# Side-chain substitutions in a minibinder against a TipAS antibiotic-recognition domain

The site on this bacterial TipAS antibiotic-recognition domain-containing protein confronts a binder with two kinds of chemistry. Aromatic target residues, including W30, W42, F77, F91 and F101, share the surface with polar and charged ones such as D17, Q20, T21, K35 and D97. A binder has to fit against both, and covering a polar group costs that group its contact with water.

Target sequence: MHKLSKEYLAECVQALDIEQTDSLSSTDNWAHVNKTLVHQDWDILYKKLAEYVDETAVNNESVQALMKEHFEIACRFYIPSKKAYIGMAIFYNQNEDMKKFHNSYHPAMVEYLGDAIVYYADNNL

Starting design, an 82-residue helical minibinder: SKETPYERMSSKELVEMGKELKKLIREFAEEGIEGIAFFVLHFFKILHRAAKKLKDKKAVAKLDKIAEEIEKILEEQKKKHQ

Predicted starting complex, target first:
């Protein structure tokens, strides 16, 4: 993720900001989303993903299958563009509370997840 | 368009939306879903900047108070969901 240009990263953050705020405005602030189920599914997913972080490249088929599930959870809110999905990875890595949350599953989780998101987005979106 | 919907809203609409975002932050934080609450806080900050550009001091003051309330909500919920 730190291999991407600052200009491209800024475009991704802009796409995230526009798309997510548009989705809040158009969906009565995500009233259609089952908050508890999303939380449970993230927890299960991140526990599985944590087992790959130390020794497995993000392009591994099992990792990318988990990333498909991660993307599908995001789609419950709205379907992100490629840039917006990468923008989520950037937000996770730049926000101290989001870093702390993800790194509770594994100390290098937020960086690993960010790289996995970029790979998934580049190959599927 | 290259802008969020907040940048097209009036001062009154921004204050009303700010109250709705606070409510949403409280709902996610009370259920222990801090990750989503942090996203919504980020969007509140975008909304707050949009209001500052309109130079409506009363609207900005109302949003400043809402920002303080949001911070308190998040601090209280962190203590409950350690």
């Amino acid at each position: 993720m730190h291999k991407l240009s600052k200009e491209y990263l800024a475009e991704c953050v802009q796409a995230l900001d526009i798309e997510q705020t548009d989705s809040l405005s158009s969906t009565d602030n995500w009233a259609h989303v089952n908050k508890t189920l999303v939380h449970q599914d993230w927890d299960i997913l991140y526990k599985k993903l944590a087992e790959y972080v130390d020794e497995t490249a993000v392009n591994n088929e099992s990792v990318q299958a988990l990333m498909k599930e991660h993307f599908e959870i995001a789609c419950r809110f709205y379907i992100p563009s490629k840039k917006a999905y990468i923008g989520m990875a950037i937000f996770y890595n730049q926000n101290e509370d989001m870093k702390k949350f993800h790194n509770s599953y594994h100390p290098a989780m937020v960086e690993y997840l960010g790289d996995a998101i970029v790979y998934y987005a580049d190959n599927n979106l | 368009s290259k802008e969020t919907p907040y940048e097209r809203m009036s001062s009154k609409e921004l204050v009303e939306m700010g109250k709705e975002l606070k409510k949403l932050i409280r709902e996610f934080a009370e259920e222990g879903i801090e990750g989503i609450a942090f996203f919504v806080l980020h969007f509140f900050k975008i909304l707050h900047r949009a209001a500052k550009k309109l130079k409506d001091k009363k609207a900005v003051a109302k949003l400043d108070k809402i920002a303080e309330e949001i911070e308190k909500i998040l601090e209280e919920q962190k203590k409950k969901h350690q």

Structures and outcomes alike are computed rather than measured, with each effect read from a comparison of predicted interfaces. Every candidate is made from, and judged against, the best design so far, called the template.

## L24R/I46N

Binder L24, in helix 1, rests against target N29, and binder I46, in helix 2, against target D17. With arginine and asparagine in their places, the predicted effect is strongly negative. The binder cannot be placed reliably on the target, so the new contacts are unknown. Losing nonpolar surface on both helices may be the cause, but neither substitution can be singled out.

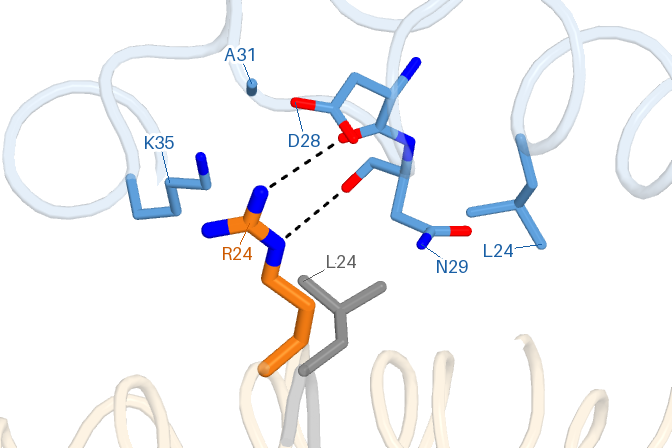
L24R near target L24, D28, N29 and K35, with the old side chain in gray, the new one in orange and target residues in blue. These views use one predicted model apiece and draw its polar contacts as dashes; the text counts only contacts that most of the models share.

## E3P/F38Y

Proline replaces binder E3, a loop residue that grazes target I18, and tyrosine replaces binder F38, which lies against target D97 and M98 from helix 2. This candidate comes out behind in the prediction. The proline makes no lasting contact, and the tyrosine keeps D97 but loses M98. A hydroxyl may suit the methionine's surroundings poorly, although a stiffer loop could also contribute.

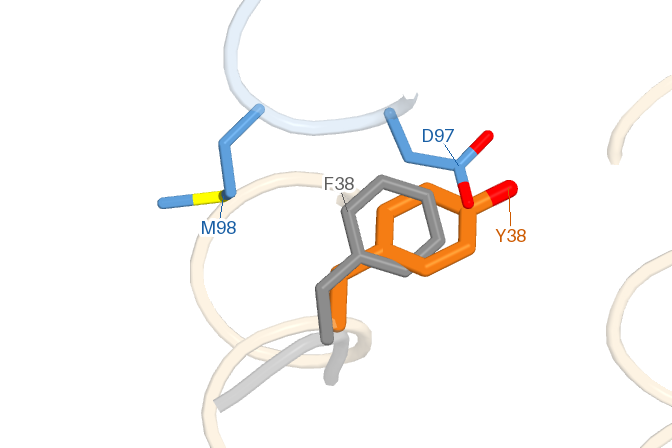
F38Y beside target D97 and M98.

## E27A

Binder E27, in helix 1, only brushes target K35. Shortening it to alanine leaves predicted affinity about the same, and the starting design remains the template. The alanine sits against K35, and the glutamate's charge appears to add little despite the nearby lysine.

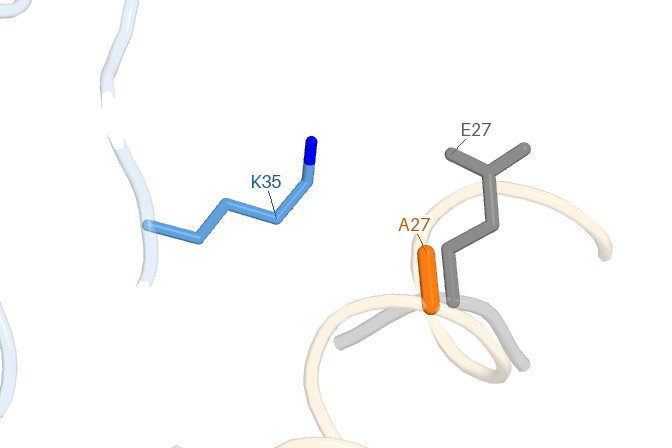
E27A and target K35.

## T4N/I33E

Two binder loop residues change together: T4, which contacts target D17 and I18, and I33, which contacts target K35 and H39. Predicted affinity decreases sharply. The asparagine only skims target T21, while the glutamate hydrogen-bonds to H39 and leaves K35. Elsewhere, binder E27, F28 and V40 gain contacts, and binder F39 loses target M98. The new interactions apparently fail to repay the lost packing, though each substitution's share is unresolved.

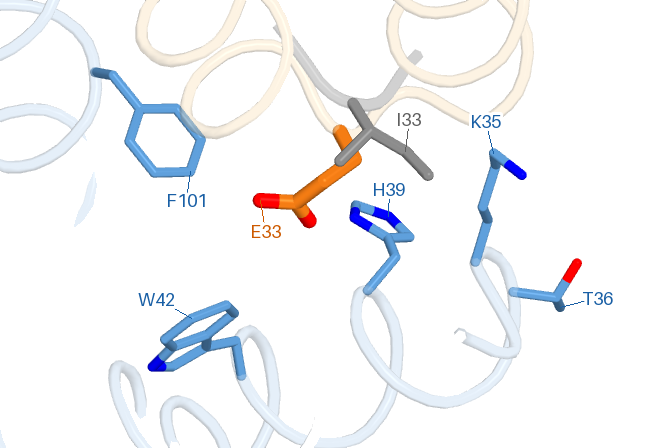
I33E among target K35, T36, H39, W42 and F101.

## F39M

From helix 2, binder F39 reaches target L16, Q20, M88, F91, Y92 and M98. With methionine here, the candidate is expected to be a stronger binder, and it becomes the template. The methionine's clear contact in this model is with Q20, so the contacts do not explain the gain. One possibility is that a slimmer, flexible side chain lets the helix settle more comfortably than a rigid ring does.

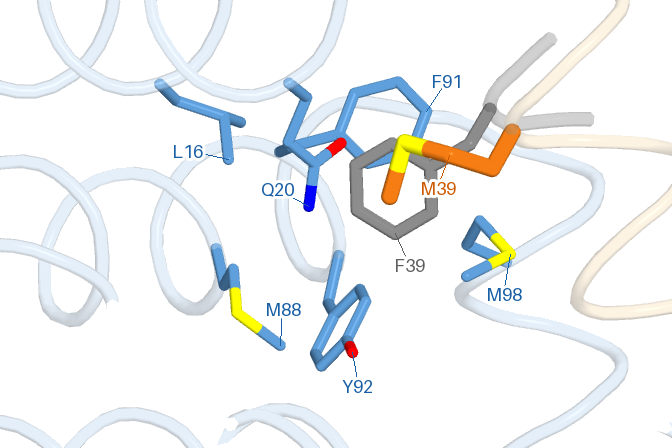
F39M with target L16, Q20, M88, F91, Y92 and M98.

## F43Y

Binder F43, a turn further along helix 2, lies across target Q20, T21, L24 and W30. The tyrosine candidate is level with the template in the prediction and is not retained. The new ring hydrogen-bonds to Q20 and trades W30 for target D17, while binder E31 gains a hydrogen bond to target T36. The hydroxyl's bond may just offset the cost of taking it out of water.

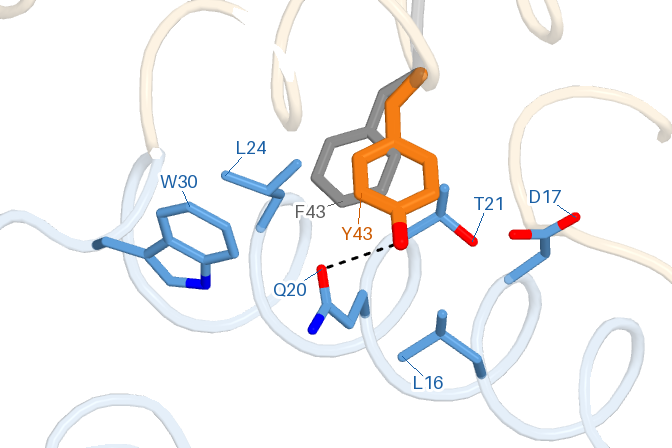
F43Y against target D17, Q20, T21, L24 and W30.

## P5I/G32L

In the binder's loops, P5 leans on target T21 and D22, and G32 makes glancing contact with target H39. Substituting isoleucine and leucine, respectively, has a neutral predicted effect, so the template stands. The isoleucine keeps only T21, and the leucine hydrogen-bonds to H39 through its backbone. Neither larger side chain seems to find new surface to cover, although opposing effects could also cancel.

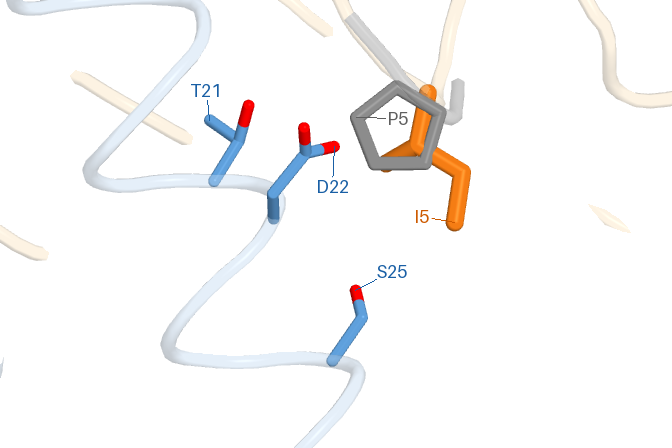
P5I beside target T21, D22 and S25.

## I46K

Lysine replaces binder I46, whose side chain rests on target D17. The candidate is expected to be a much weaker binder. This is despite a salt bridge from the lysine to D17 and another from binder E27 to target K35. Binder T4 loses target I18, and target W30 exchanges contact with binder F43 for binder L24. A long, charged side chain probably costs more in dehydration and disturbed packing than its ion pair returns.

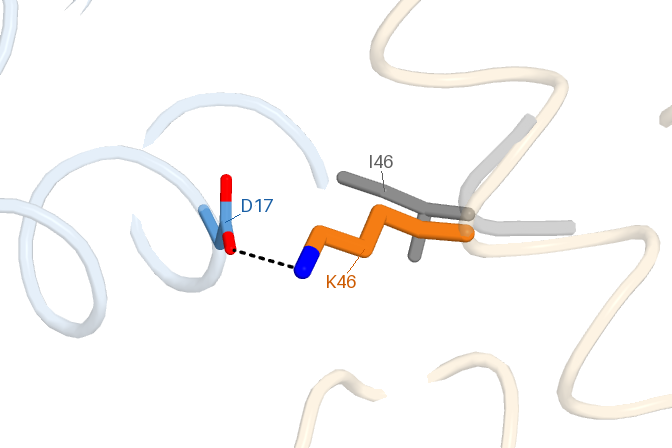
I46K and target D17.

## P5R/I36W

Binder P5, in contact with target T21 and D22, becomes arginine, while binder I36, which meets target K35, W42 and F77 from helix 2, becomes tryptophan. The predicted effect is negative. The arginine forms a salt bridge with D22 and a hydrogen bond to target S25, and the tryptophan lies against target W30, W42 and F77. Binder F43, however, loses target L24 and W30, as helix 1 gains contact with the latter. The bulky indole may displace helix 2, but the arginine could share the responsibility.

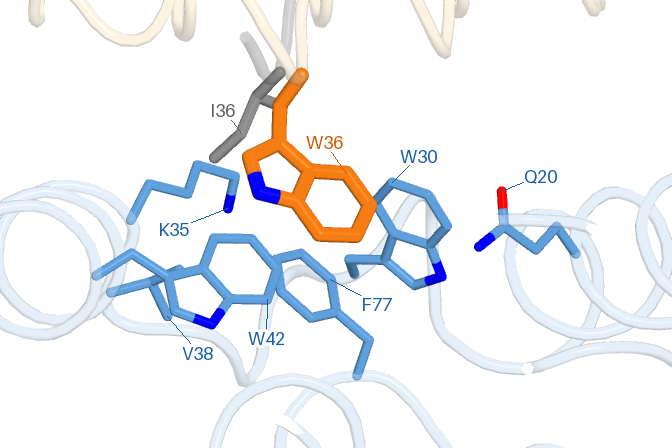
I36W among target W30, K35, V38, W42 and F77.

## M39W

Binder M39 contacts target Q20 in the template. When it becomes tryptophan, predicted affinity decreases, and methionine stays. The indole touches a broad nonpolar surface made of target W30, W42, F77, F91 and M98. Both aromatic residues tried here thus make extensive contacts yet rank below methionine, which suggests that adaptable shape matters more than bulk at this position.

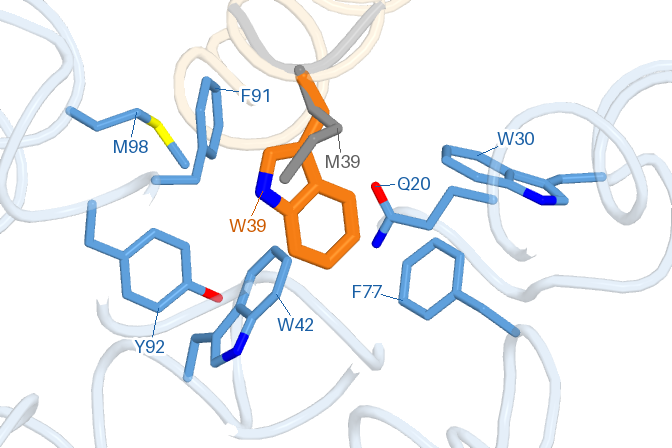
M39W with target Q20, W30, W42, F77, F91 and M98.

## E20A

Binder E20, in helix 1, lies just within reach of target N29. Alanine makes no appreciable difference to the prediction and is not carried forward. Its contact with N29 is equally faint, while binder K78 gains a salt bridge to target D97 and binder F43 loses target W30. The position appears to be peripheral.

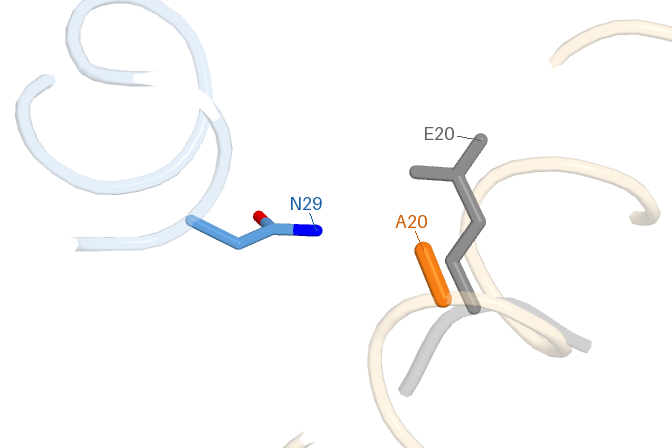
E20A near target N29.

## L24S

Serine takes the place of binder L24, which sits against target N29. In the prediction, this candidate comes out behind the template. The serine does hydrogen-bond to N29, but water can satisfy both groups too, so the bond probably offers less than the leucine's packing. The result is also consistent with L24R contributing to the outcome of L24R/I46N.

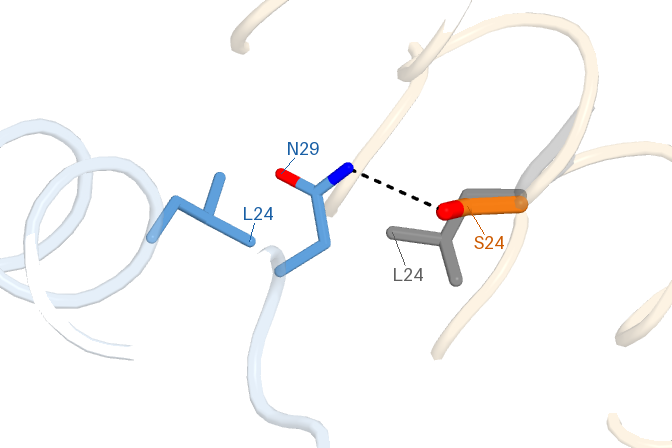
Binder substitution L24S beside target L24 and N29.

## F28L

Binder F28, in helix 1, lies against target K35. With leucine in its place, predicted affinity increases, and F28L joins F39M in the template. The leucine keeps the contact with K35, which binder L24 now shares. Binder E31 and I33 engage target T36, although binder I36 loses target W42. The smaller nonpolar side chain may let helix 1 and the following loop sit closer to the target.

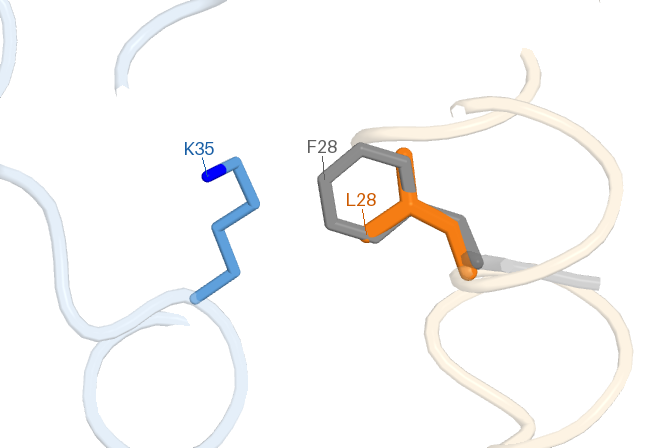
F28L against target K35.

## F43A/I46V

Two side chains on binder helix 2 shrink together: F43, which covers target Q20, T21 and L24, and I46, which touches target D17. The candidate comes out ahead in the prediction, and both substitutions enter the template. The alanine only grazes the ring's former partners, while the valine keeps D17 and adds T21. Binder I36 gains target W30 and W42, and binder P5 gains target S25. In exchange, binder M39 loses target F91 and M98, and binder E31 its bond to target T36. Less bulk plausibly lets the helix reseat, but the credit belongs to the pair.

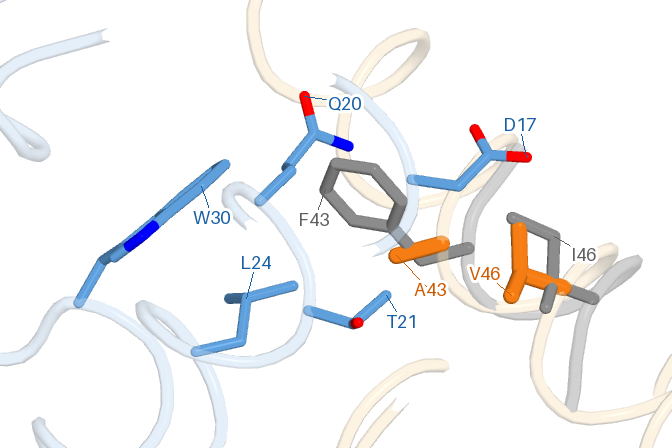
F43A/I46V facing target D17, Q20, T21, L24 and W30.

## G35F

Binder G35, early in helix 2, has only marginal contact with target W42, M98 and F101. Phenylalanine leaves predicted affinity essentially unchanged, and the template keeps glycine. The ring presses against those residues and also target Y92 and H102, but neighbouring binder residues I33, E34 and I36 each give up packing. Filling this space seems to gain about as much as it displaces.

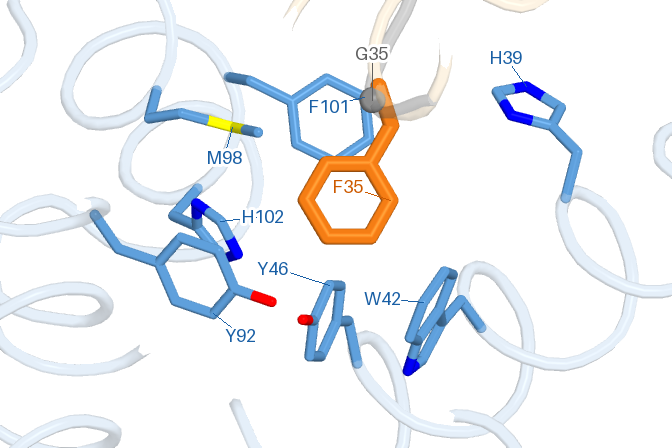
G35F among target W42, Y92, M98, F101 and H102.

## Y6Q

In the binder's N-terminal loop, Y6 rests on target T21. The glutamine candidate is expected to be a weaker binder. Glutamine still touches T21 and adds hydrogen bonds to it and to target S25. As with L24S, polar bonds appear to be a poor exchange for a good packing surface, and holding a flexible glutamine in place may carry a further cost.

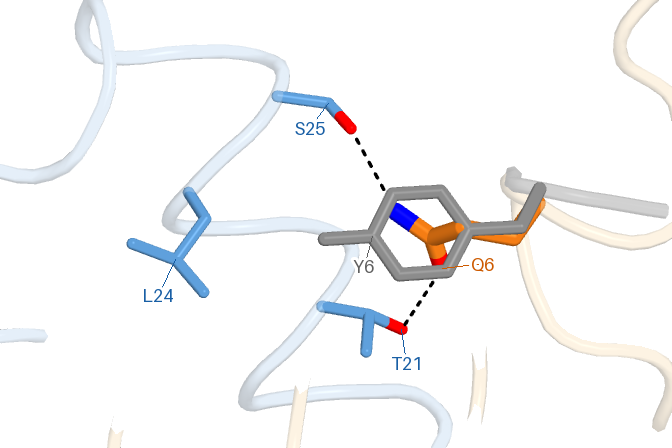
Y6Q near target T21, L24 and S25.

## I33K/F38L

Binder I33 contacts target K35, T36 and H39, and binder F38 contacts target D97, M98 and F101. With lysine and leucine, respectively, the candidate roughly ties with the template in the prediction and is set aside. The lysine preserves the isoleucine's contacts and hydrogen-bonds to T36, while the leucine keeps D97 and M98 but loses F101. The nearby binder backbone gains hydrogen bonds to H39, whereas binder E34 approaches the like-charged D97. Lysine's hydrocarbon stem may stand in for isoleucine, with the other changes balancing out.

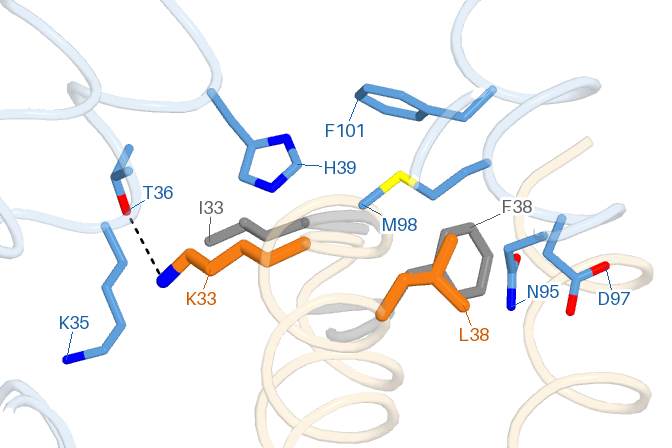
I33K/F38L with target K35, T36, H39, D97, M98 and F101.

## E34F

Binder E34, in helix 2, lies against target F101. The predicted effect of phenylalanine here is neutral, and the template is unchanged. The ring finds no stable partner on the target, which suggests that it points away from the interface. Elsewhere, binder K78 forms a salt bridge with target D97, and binder I36 loses target W42.

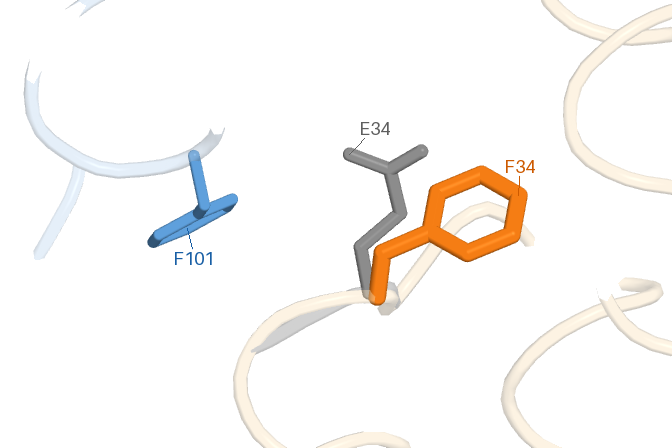
E34F and target F101.

## The design with F28L/F39M/F43A/I46V

The best design of the series carries F28L/F39M/F43A/I46V. It is expected to be a much stronger binder than the starting design, and its interface is predicted with confidence.

Final sequence: SKETPYERMSSKELVEMGKELKKLIRELAEEGIEGIAFMVLHAFKVLHRAAKKLKDKKAVAKLDKIAEEIEKILEEQKKKHQ

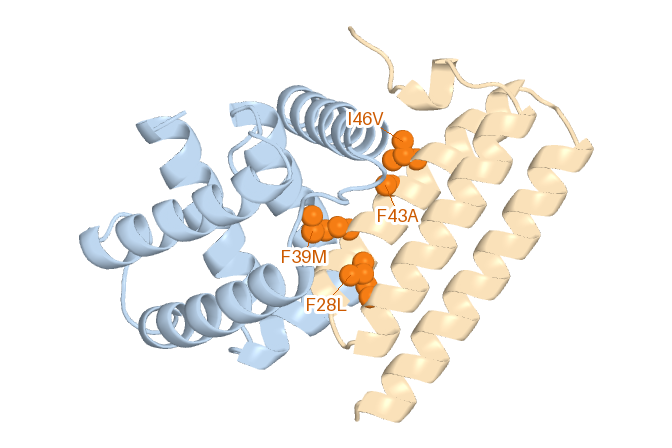
The whole final complex, with the target in pale blue, the binder in pale orange and the side chains that differ from the start as orange spheres.

## What the predictions favor at this site

The predictions favor medium-sized nonpolar side chains at the centre of the interface. In the final model, binder I36 and M39 both meet target W30, W42 and F77, and binder V40 also contacts W30. Methionine is preferred to either aromatic residue tried at binder position 39. On the same helix, binder F38 covers target D97, M98 and F101, binder H42 hydrogen-bonds to target D17, and the compact binder pair A43 and V46 is preferred to its bulkier counterpart.

Around this centre, the predictions favor packing even where the target is polar. Leucines suit binder positions 24 and 28, against target N29 and K35, and tyrosine suits binder position 6, against target T21. Binder T4, P5 and I33 extend the contact through the loops, though they are varied only in pairs. Binder positions 20, 27, 34 and 35 tolerate the substitutions tried.

The predictions argue against trading packing for a hydrogen bond or salt bridge at binder positions 6, 24 and 46, and against tryptophan at 39. Paired substitutions also cast doubt on binder E33, W36 and Y38, without isolating them. Overall, modest side chains that fit the site fare better in the models than those that simply touch more of it.